The target is the archaeal 50S ribosomal protein L14e, part of the large ribosomal subunit. The site spans several strands, their neighbouring loops and a helix near the C-terminus.

Target sequence: MVVERGRVCTKLLGREAGNICAITERVDKNFAMVVGPNVRKRRCNITHLELHDTKLELPDEASDDDFINELTKMIQ

The binder is a nanobody that starts as: EVQLVESGGGLVQAGGSLRLSCVASGIISKSKSQAWYRQPPGNERDWVATIFRSPPFYADSVKGRFTVSRDNAKNTLYLQMNSLEPEDTATYYCWDEVHKIWGQGTLVTVSS

Here is the predicted structure of the unmutated complex.
Amino acid sequence: MVVERGRVCTKLLGREAGNICAITERVDKNFAMVVGPNVRKRRCNITHLELHDTKLELPDEASDDDFINELTKMIQ
Amino acid sequence: EVQLVESGGGLVQAGGSLRLSCVASGIISKSKSQAWYRQPPGNERDWVATIFRSPPFYADSVKGRFTVSRDNAKNTLYLQMNSLEPEDTATYYCWDEVHKIWGQGTLVTVSS
């Protein structure tokens, strides 16, 4: 799986572990920004993410709320 | 409304197995993201496993020993626990990420 904008993931560590999120941008080789319905927007170490083979298809200008809304639909 | 009711907990010897169930009652949930957590005595609640789509994801401490499955016809989430260790002693909870609700828990005690 590719670490890229729109990649659906699950957090593996921390207080929000177990919750679904998506990568909004890759920060560098070690970190990505993530957001989800039960995951606050923040920088996350890529090794603390389980990458799914699902990718959200959102336009480049999509907001964090757009990501959250699409993820919410996906888990319903 | 949706309620989550865990069952199947009990006392088991180390190395033994248990199967936990989590039944969604009330209106049938369409949730695709459900999880198991556990709270060891005197400690915070820890994530155990999540099923979103297949396959499920597991915390490192339970990989290879625990298996999550779901029976949508019965609105039931299962946790099969094998090779149990005393460190697995905890109250086990199910979590529905869509409705943001917890079950009431089922106690698992693993004796040495």

All structures and outcomes here are computed rather than measured, with each change in binding reflecting how a model rates the predicted interface. Every mutation is made in the binder, on the best design so far, called the working design.

## Mutant 1

Problem: Which way does Pro55 to Thr, in CDR2, shift affinity?

Solution: Sharply upward, by prediction, and Thr55 enters the working design. Neither residue touches the target steadily, while binder Arg53 loses its hydrogen bond to target Thr54 and binder Phe57 leaves target Thr10. These contacts do not explain the gain; removing proline may let the loop settle better.

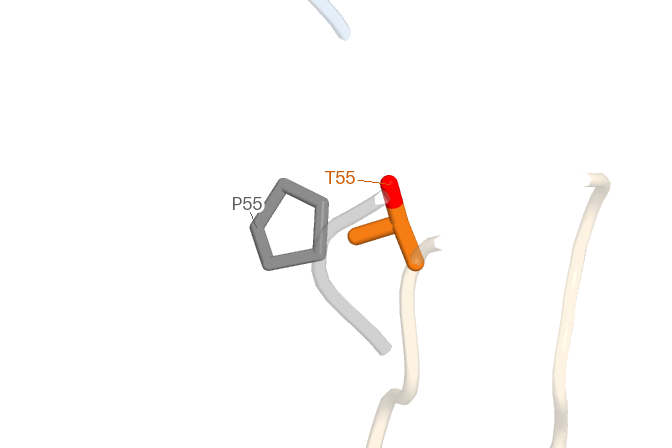
Pro55 to Thr, with the old side chain gray and the new one orange; target residues, blue in other close-ups, are too distant to draw. In every panel, a dashed line is a polar contact in that particular model; the description keeps to bonds found in a majority of the models.

## Mutant 2

Problem: Could Lys32 to Leu, in CDR1, boost binding?

Solution: No, predicted binding stays level, and Lys32 remains. Leucine keeps the backbone hydrogen bond with target Ile75 and the packing against Ile75 and Gln76. It loses a bond to the Gln76 backbone, apparently at little cost.

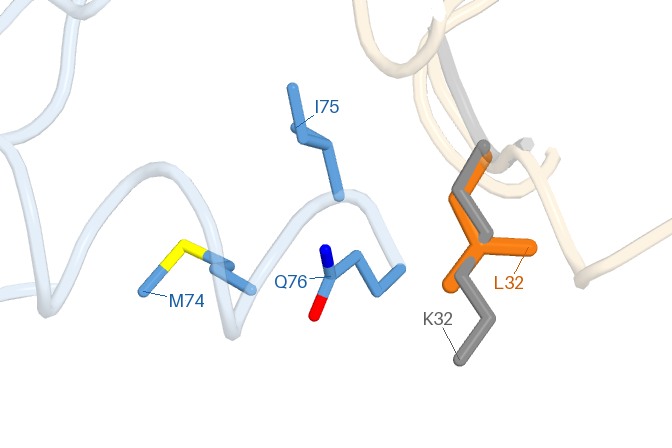
Lys32 to Leu beside target Met74, Ile75 and Gln76.

## Mutant 3

Problem: How should Phe52 to His, in CDR2, rank against the working design?

Solution: Far below it in predicted binding. Phenylalanine rests against target Ile20, His52, Met74 and Ile75, a largely nonpolar patch that probably suits polar histidine poorly. The mutant cannot be placed reliably, so its contacts are unknown.

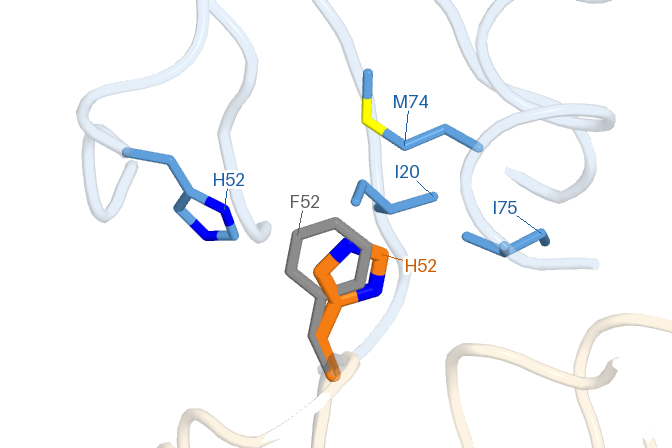
Phe52 to His, laid onto the earlier pose, with target Ile20, His52, Met74 and Ile75.

## Mutant 4

Problem: Is Arg53 to Val, in CDR2, a help, a hindrance or neither?

Solution: A predicted hindrance. Arginine lies against target Met74, whereas valine makes no lasting contact, probably because it is too short.

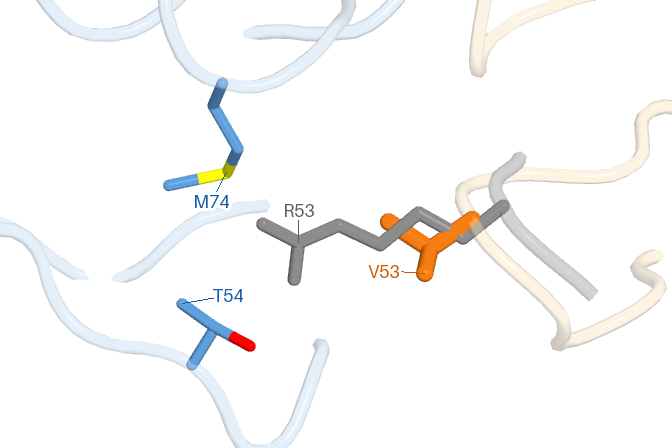
Arg53 to Val near target Thr54 and Met74.

## Mutant 5

Problem: Does Ser33 to Val, in CDR1, weaken or strengthen the association?

Solution: It greatly weakens the modelled association. Serine touches target Ile75 and valine also reaches Ile20, but binder Phe52 and Glu97 both lose contact with Ile75. The branched side chain seems to crowd its neighbours.

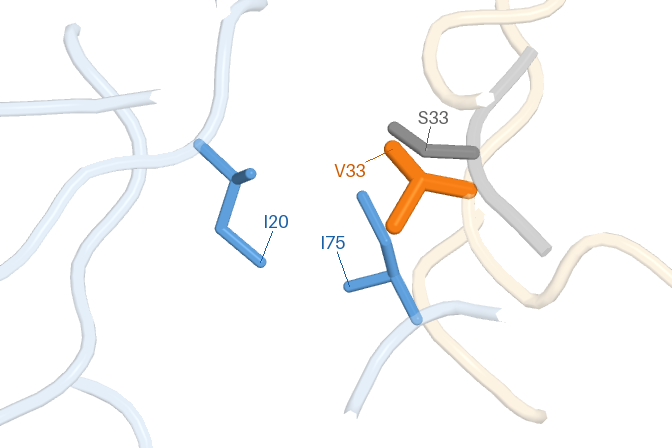
Ser33 to Val with target Ile20 and Ile75.

## Mutant 6

Problem: In which direction does Glu97 to Gln, in CDR3, move affinity?

Solution: Neither; predicted affinity is about the same, and Glu97 stays. Both residues contact target Asn19, Ile20, Asn38 and Ile75 and hydrogen-bond to the Ile20 backbone. Glutamine keeps its own backbone bond to Asn38 but loses the side-chain one, while binder Phe57 regains target Thr10. The charge appears dispensable.

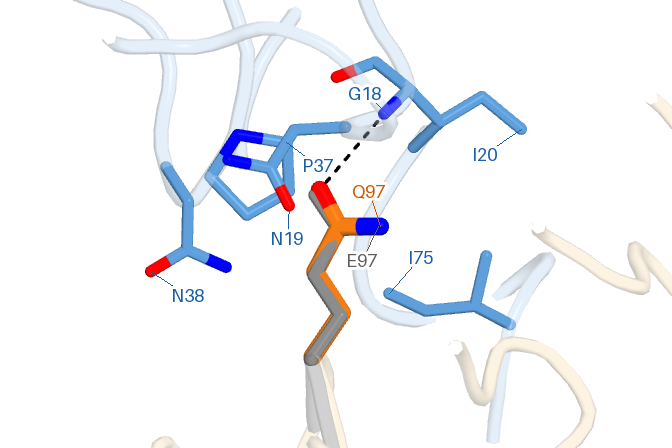
Glu97 to Gln among target Asn19, Ile20, Asn38 and Ile75.

## Mutant 7

Problem: Could Lys100 to Tyr, in CDR3, improve binding?

Solution: No, it is predicted to reduce binding severely. Lysine hydrogen-bonds to target Asn38 and the backbone of Pro37, which a stiff ring may be unable to match. The model finds no dependable placement for the mutant, so this reason is tentative.

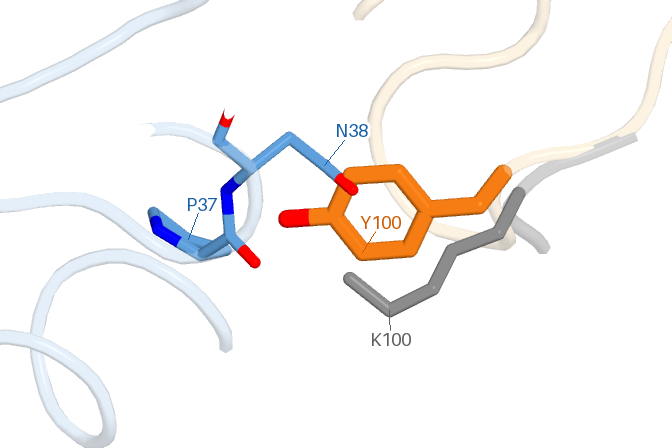
Lys100 to Tyr, laid onto the earlier pose, with target Pro37 and Asn38.

## Mutant 8

Problem: Where does Val98 to Phe, in CDR3, rank against the working design?

Solution: Above it in predicted binding, so Phe98 is carried forward. The ring keeps valine's contacts with target Ile75 and Gln76 and extends to Thr72. Covering more of the helix plausibly outweighs binder Lys32's lost packing against Gln76.

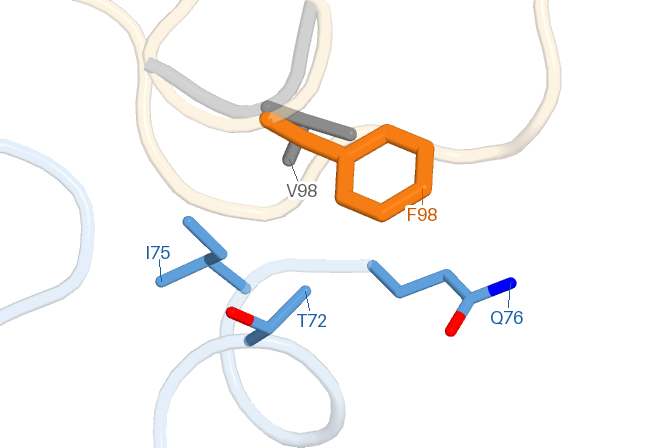
Val98 to Phe beside target Thr72, Ile75 and Gln76.

## Mutant 9

Problem: What is the verdict on Lys32 to Thr: help, hindrance or neither?

Solution: Neither, as computed, and Lys32 stays. Threonine trades a hydrogen bond to the backbone of target Gln76 for bonds to those of Met74 and Ile75. Every residue tried here keeps the backbone-to-backbone bond and packing with Ile75, which may be what matters.

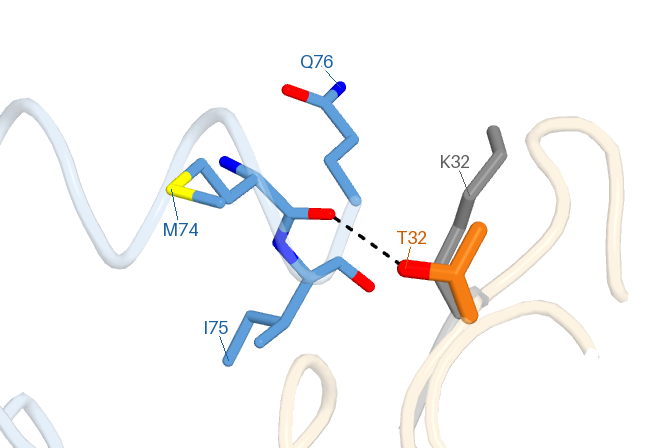
Lys32 to Thr with target Met74, Ile75 and Gln76.

## Mutant 10

Problem: Does Trp95 to Tyr, in CDR3, strengthen or weaken binding?

Solution: It weakens predicted binding greatly. Tryptophan hydrogen-bonds to target Asn19 and leans on Asn38, while tyrosine only grazes them. Binder Glu97 also loses packing and a hydrogen bond with Asn38, and binder Lys100 loses its bond to target Pro37, suggesting that the larger ring supports this polar network.

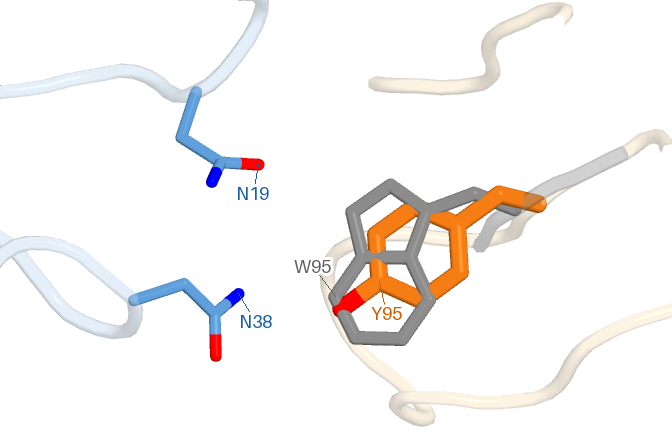
Trp95 to Tyr near target Asn19 and Asn38.

## Mutant 11

Problem: Which way does Phe57 to Val, in CDR2, shift affinity?

Solution: Upward, by prediction, and Val57 joins the working design. Phenylalanine touches target Glu50 and His52; valine touches Thr10 and Glu50. Binder Phe52 now reaches target Val8, and binder Arg53 picks up target Met74 again. A smaller side chain may let the loop seat more closely.

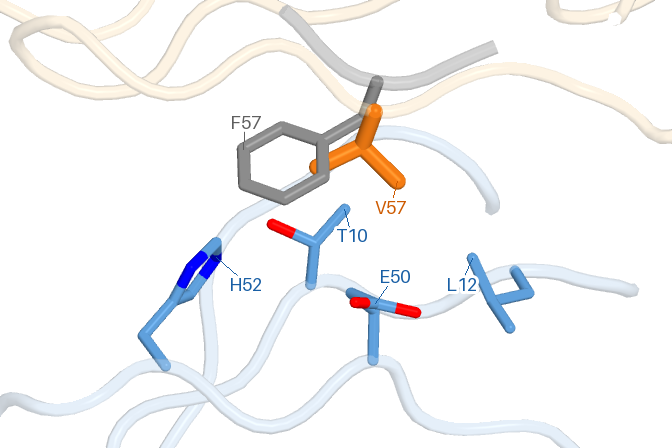
Phe57 to Val with target Thr10, Leu12, Glu50 and His52.

## Mutant 12

Problem: Could Glu97 to Gln boost binding with Val57 and Phe98 present?

Solution: No, binding is expected to stay level, and Glu97 remains. Again the side-chain hydrogen bond to target Asn38 goes while the position's other contacts persist, suggesting that this bond adds little.

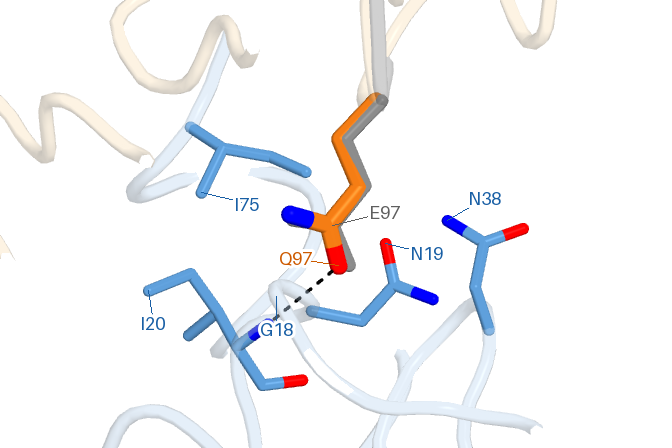
Glu97 to Gln beside target Gly18, Asn19, Ile20, Asn38 and Ile75.

## Mutant 13

Problem: How does Val57 to Tyr rank against the working design?

Solution: Below it in modelled binding. Tyrosine keeps target Thr10 and Glu50 and adds packing and a hydrogen bond with His52. However, binder Phe52 loses target Val8 and binder Arg53 loses target Met74. A ring here seems to cost its neighbours more than it contributes.

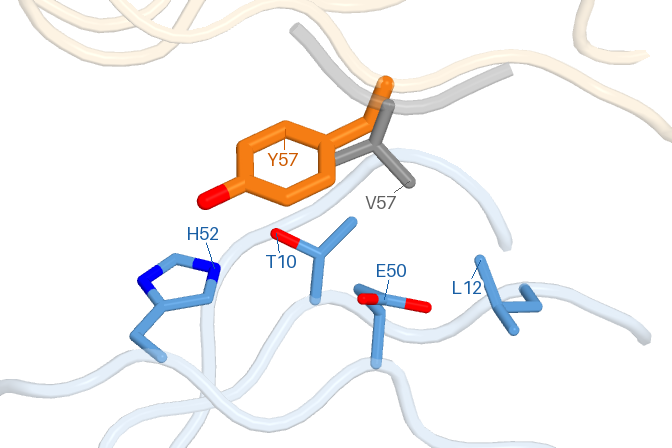
Val57 to Tyr with target Thr10, Leu12, Glu50 and His52.

## Mutant 14

Problem: Does Arg53 to Leu help, hinder or do neither?

Solution: Neither, by prediction, and Arg53 stays. Arginine rests on target Met74, while leucine only brushes Met74 and Thr54. Neither the charge nor firm packing appears essential here.

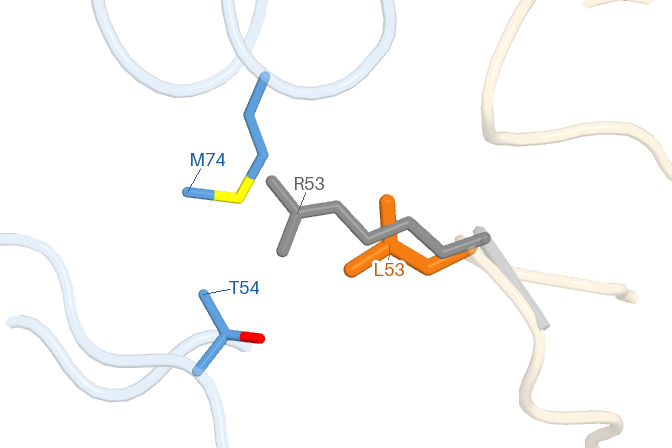
Arg53 to Leu near target Thr54 and Met74.

## Mutant 15

Problem: Does Arg53 to Tyr weaken or strengthen the association?

Solution: It does neither in the model, so Arg53 is retained. Tyrosine preserves the packing against target Met74 and adds a hydrogen bond to its backbone, without evident benefit.

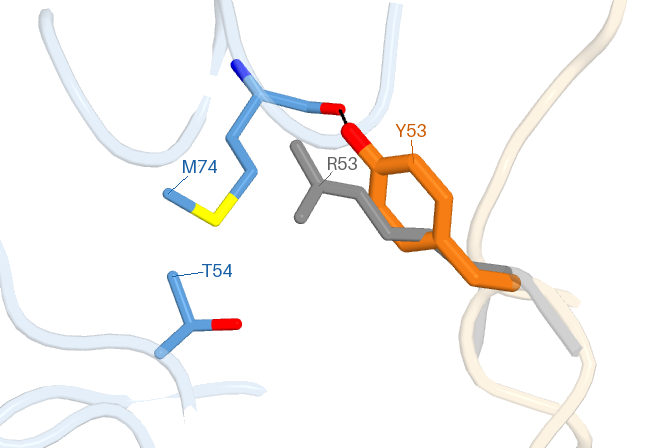
Arg53 to Tyr beside target Thr54 and Met74.

## Mutant 16

Problem: In which direction does Phe52 to Ile move affinity?

Solution: Downward; affinity is expected to drop. Phenylalanine spans target Val8, Ile20, His52, Met74 and Ile75, of which isoleucine retains only Ile20. A new hydrogen bond from binder Arg53 to the Met74 backbone apparently cannot compensate.

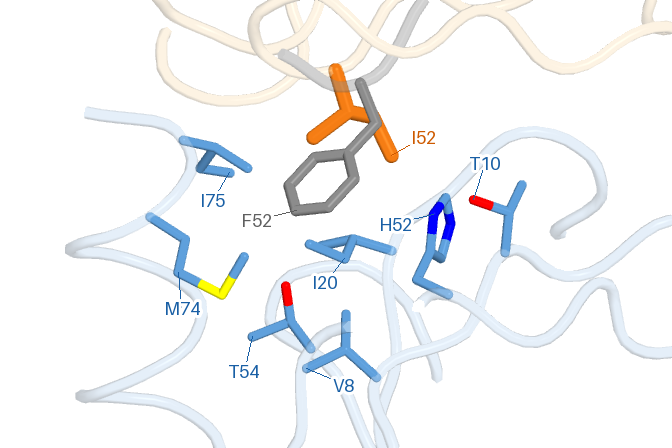
Phe52 to Ile among target Val8, Ile20, His52, Met74 and Ile75.

## Mutant 17

Problem: Could Phe52 to Val boost binding?

Solution: No, computed binding falls. Of the ring's partners, valine keeps only target His52, which binder Thr55 now touches too. Valine is probably too small to fill the patch.

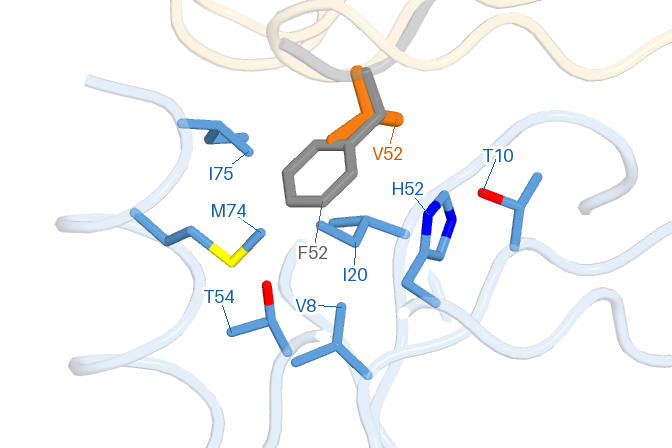
Phe52 to Val with target Val8, Ile20, His52, Met74 and Ile75.

## Mutant 18

Problem: Where should Phe52 to Met rank against the working design?

Solution: Below it in predicted binding. Methionine reaches target Ile20, His52 and Met74 but misses Val8 and Ile75, and binder Arg53 slips off Met74. A flexible nonpolar chain seems an incomplete substitute for a broad ring.

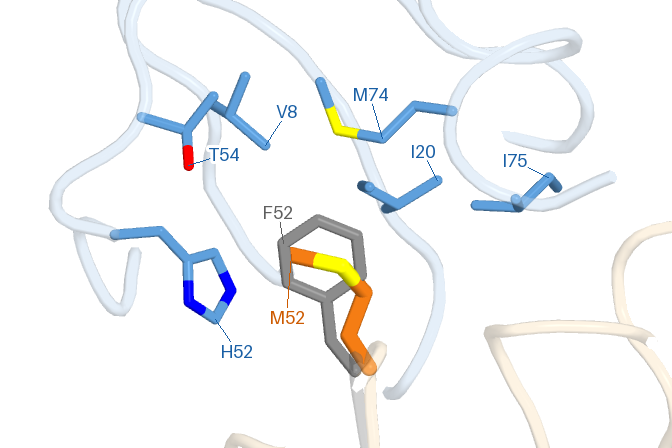
Phe52 to Met beside target Val8, Ile20, His52, Met74 and Ile75.

## Mutant 19

Problem: Does Ser33 to Leu strengthen or weaken the association?

Solution: It is predicted to weaken it greatly. Leucine adds target Ile20 to serine's contact with Ile75, but binder Phe52 loses target Val8, and binder Tyr37 and Trp95 lose hydrogen bonds to target Ala17 and Asn19, respectively. As with valine, extra bulk appears to disturb the wider interface.

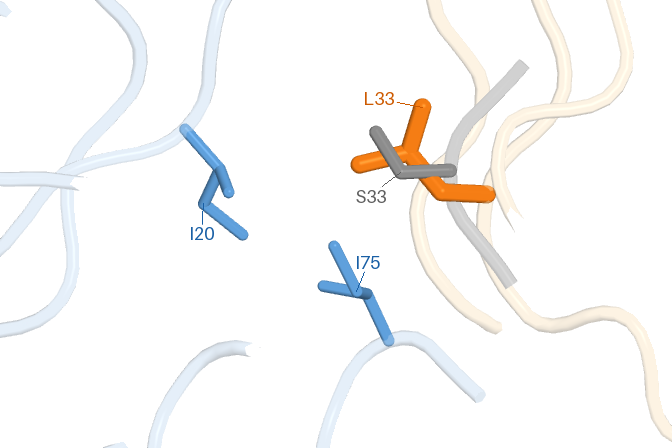
Ser33 to Leu with target Ile20 and Ile75.

## What the target wants

The best design combines Pro55 to Thr, Val98 to Phe and Phe57 to Val, and its predicted binding is far better than that of the start.

Final sequence: EVQLVESGGGLVQAGGSLRLSCVASGIISKSKSQAWYRQPPGNERDWVATIFRSTPVYADSVKGRFTVSRDNAKNTLYLQMNSLEPEDTATYYCWDEFHKIWGQGTLVTVSS

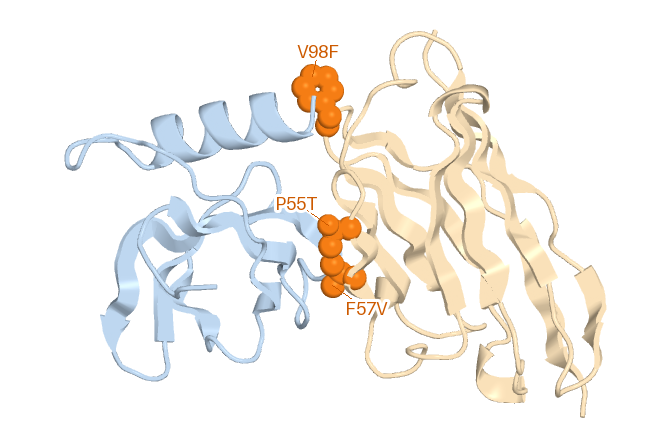
The final complex, with the target pale blue, the binder pale orange and side chains that differ from the start as orange spheres.

The predictions favor a binder with a broad nonpolar ring, Phe52, on the patch around target Ile20 and Met74, and another, Phe98, against the helix. They also favor binder Trp95 and Lys100 as hydrogen-bond partners for target Asn19, Pro37 and Asn38. In CDR2, compact Val57 does better than either ring tried, and Thr55 does better than proline despite making no steady contact.

Binder positions 32 and 97 tolerate the replacements tried, which preserve their backbone bonds, and position 53 accepts arginine, leucine or tyrosine. Binder Tyr37, Trp47 and Thr50 contact the target around Ala17 and Gly18, but their preferences are untested.

The predictions argue against enlarging binder Ser33, shrinking Phe52 or making it polar, shortening Arg53 to valine, and placing tyrosine at 57, 95 or 100. A new contact needs to be weighed against whatever the neighbouring residues lose.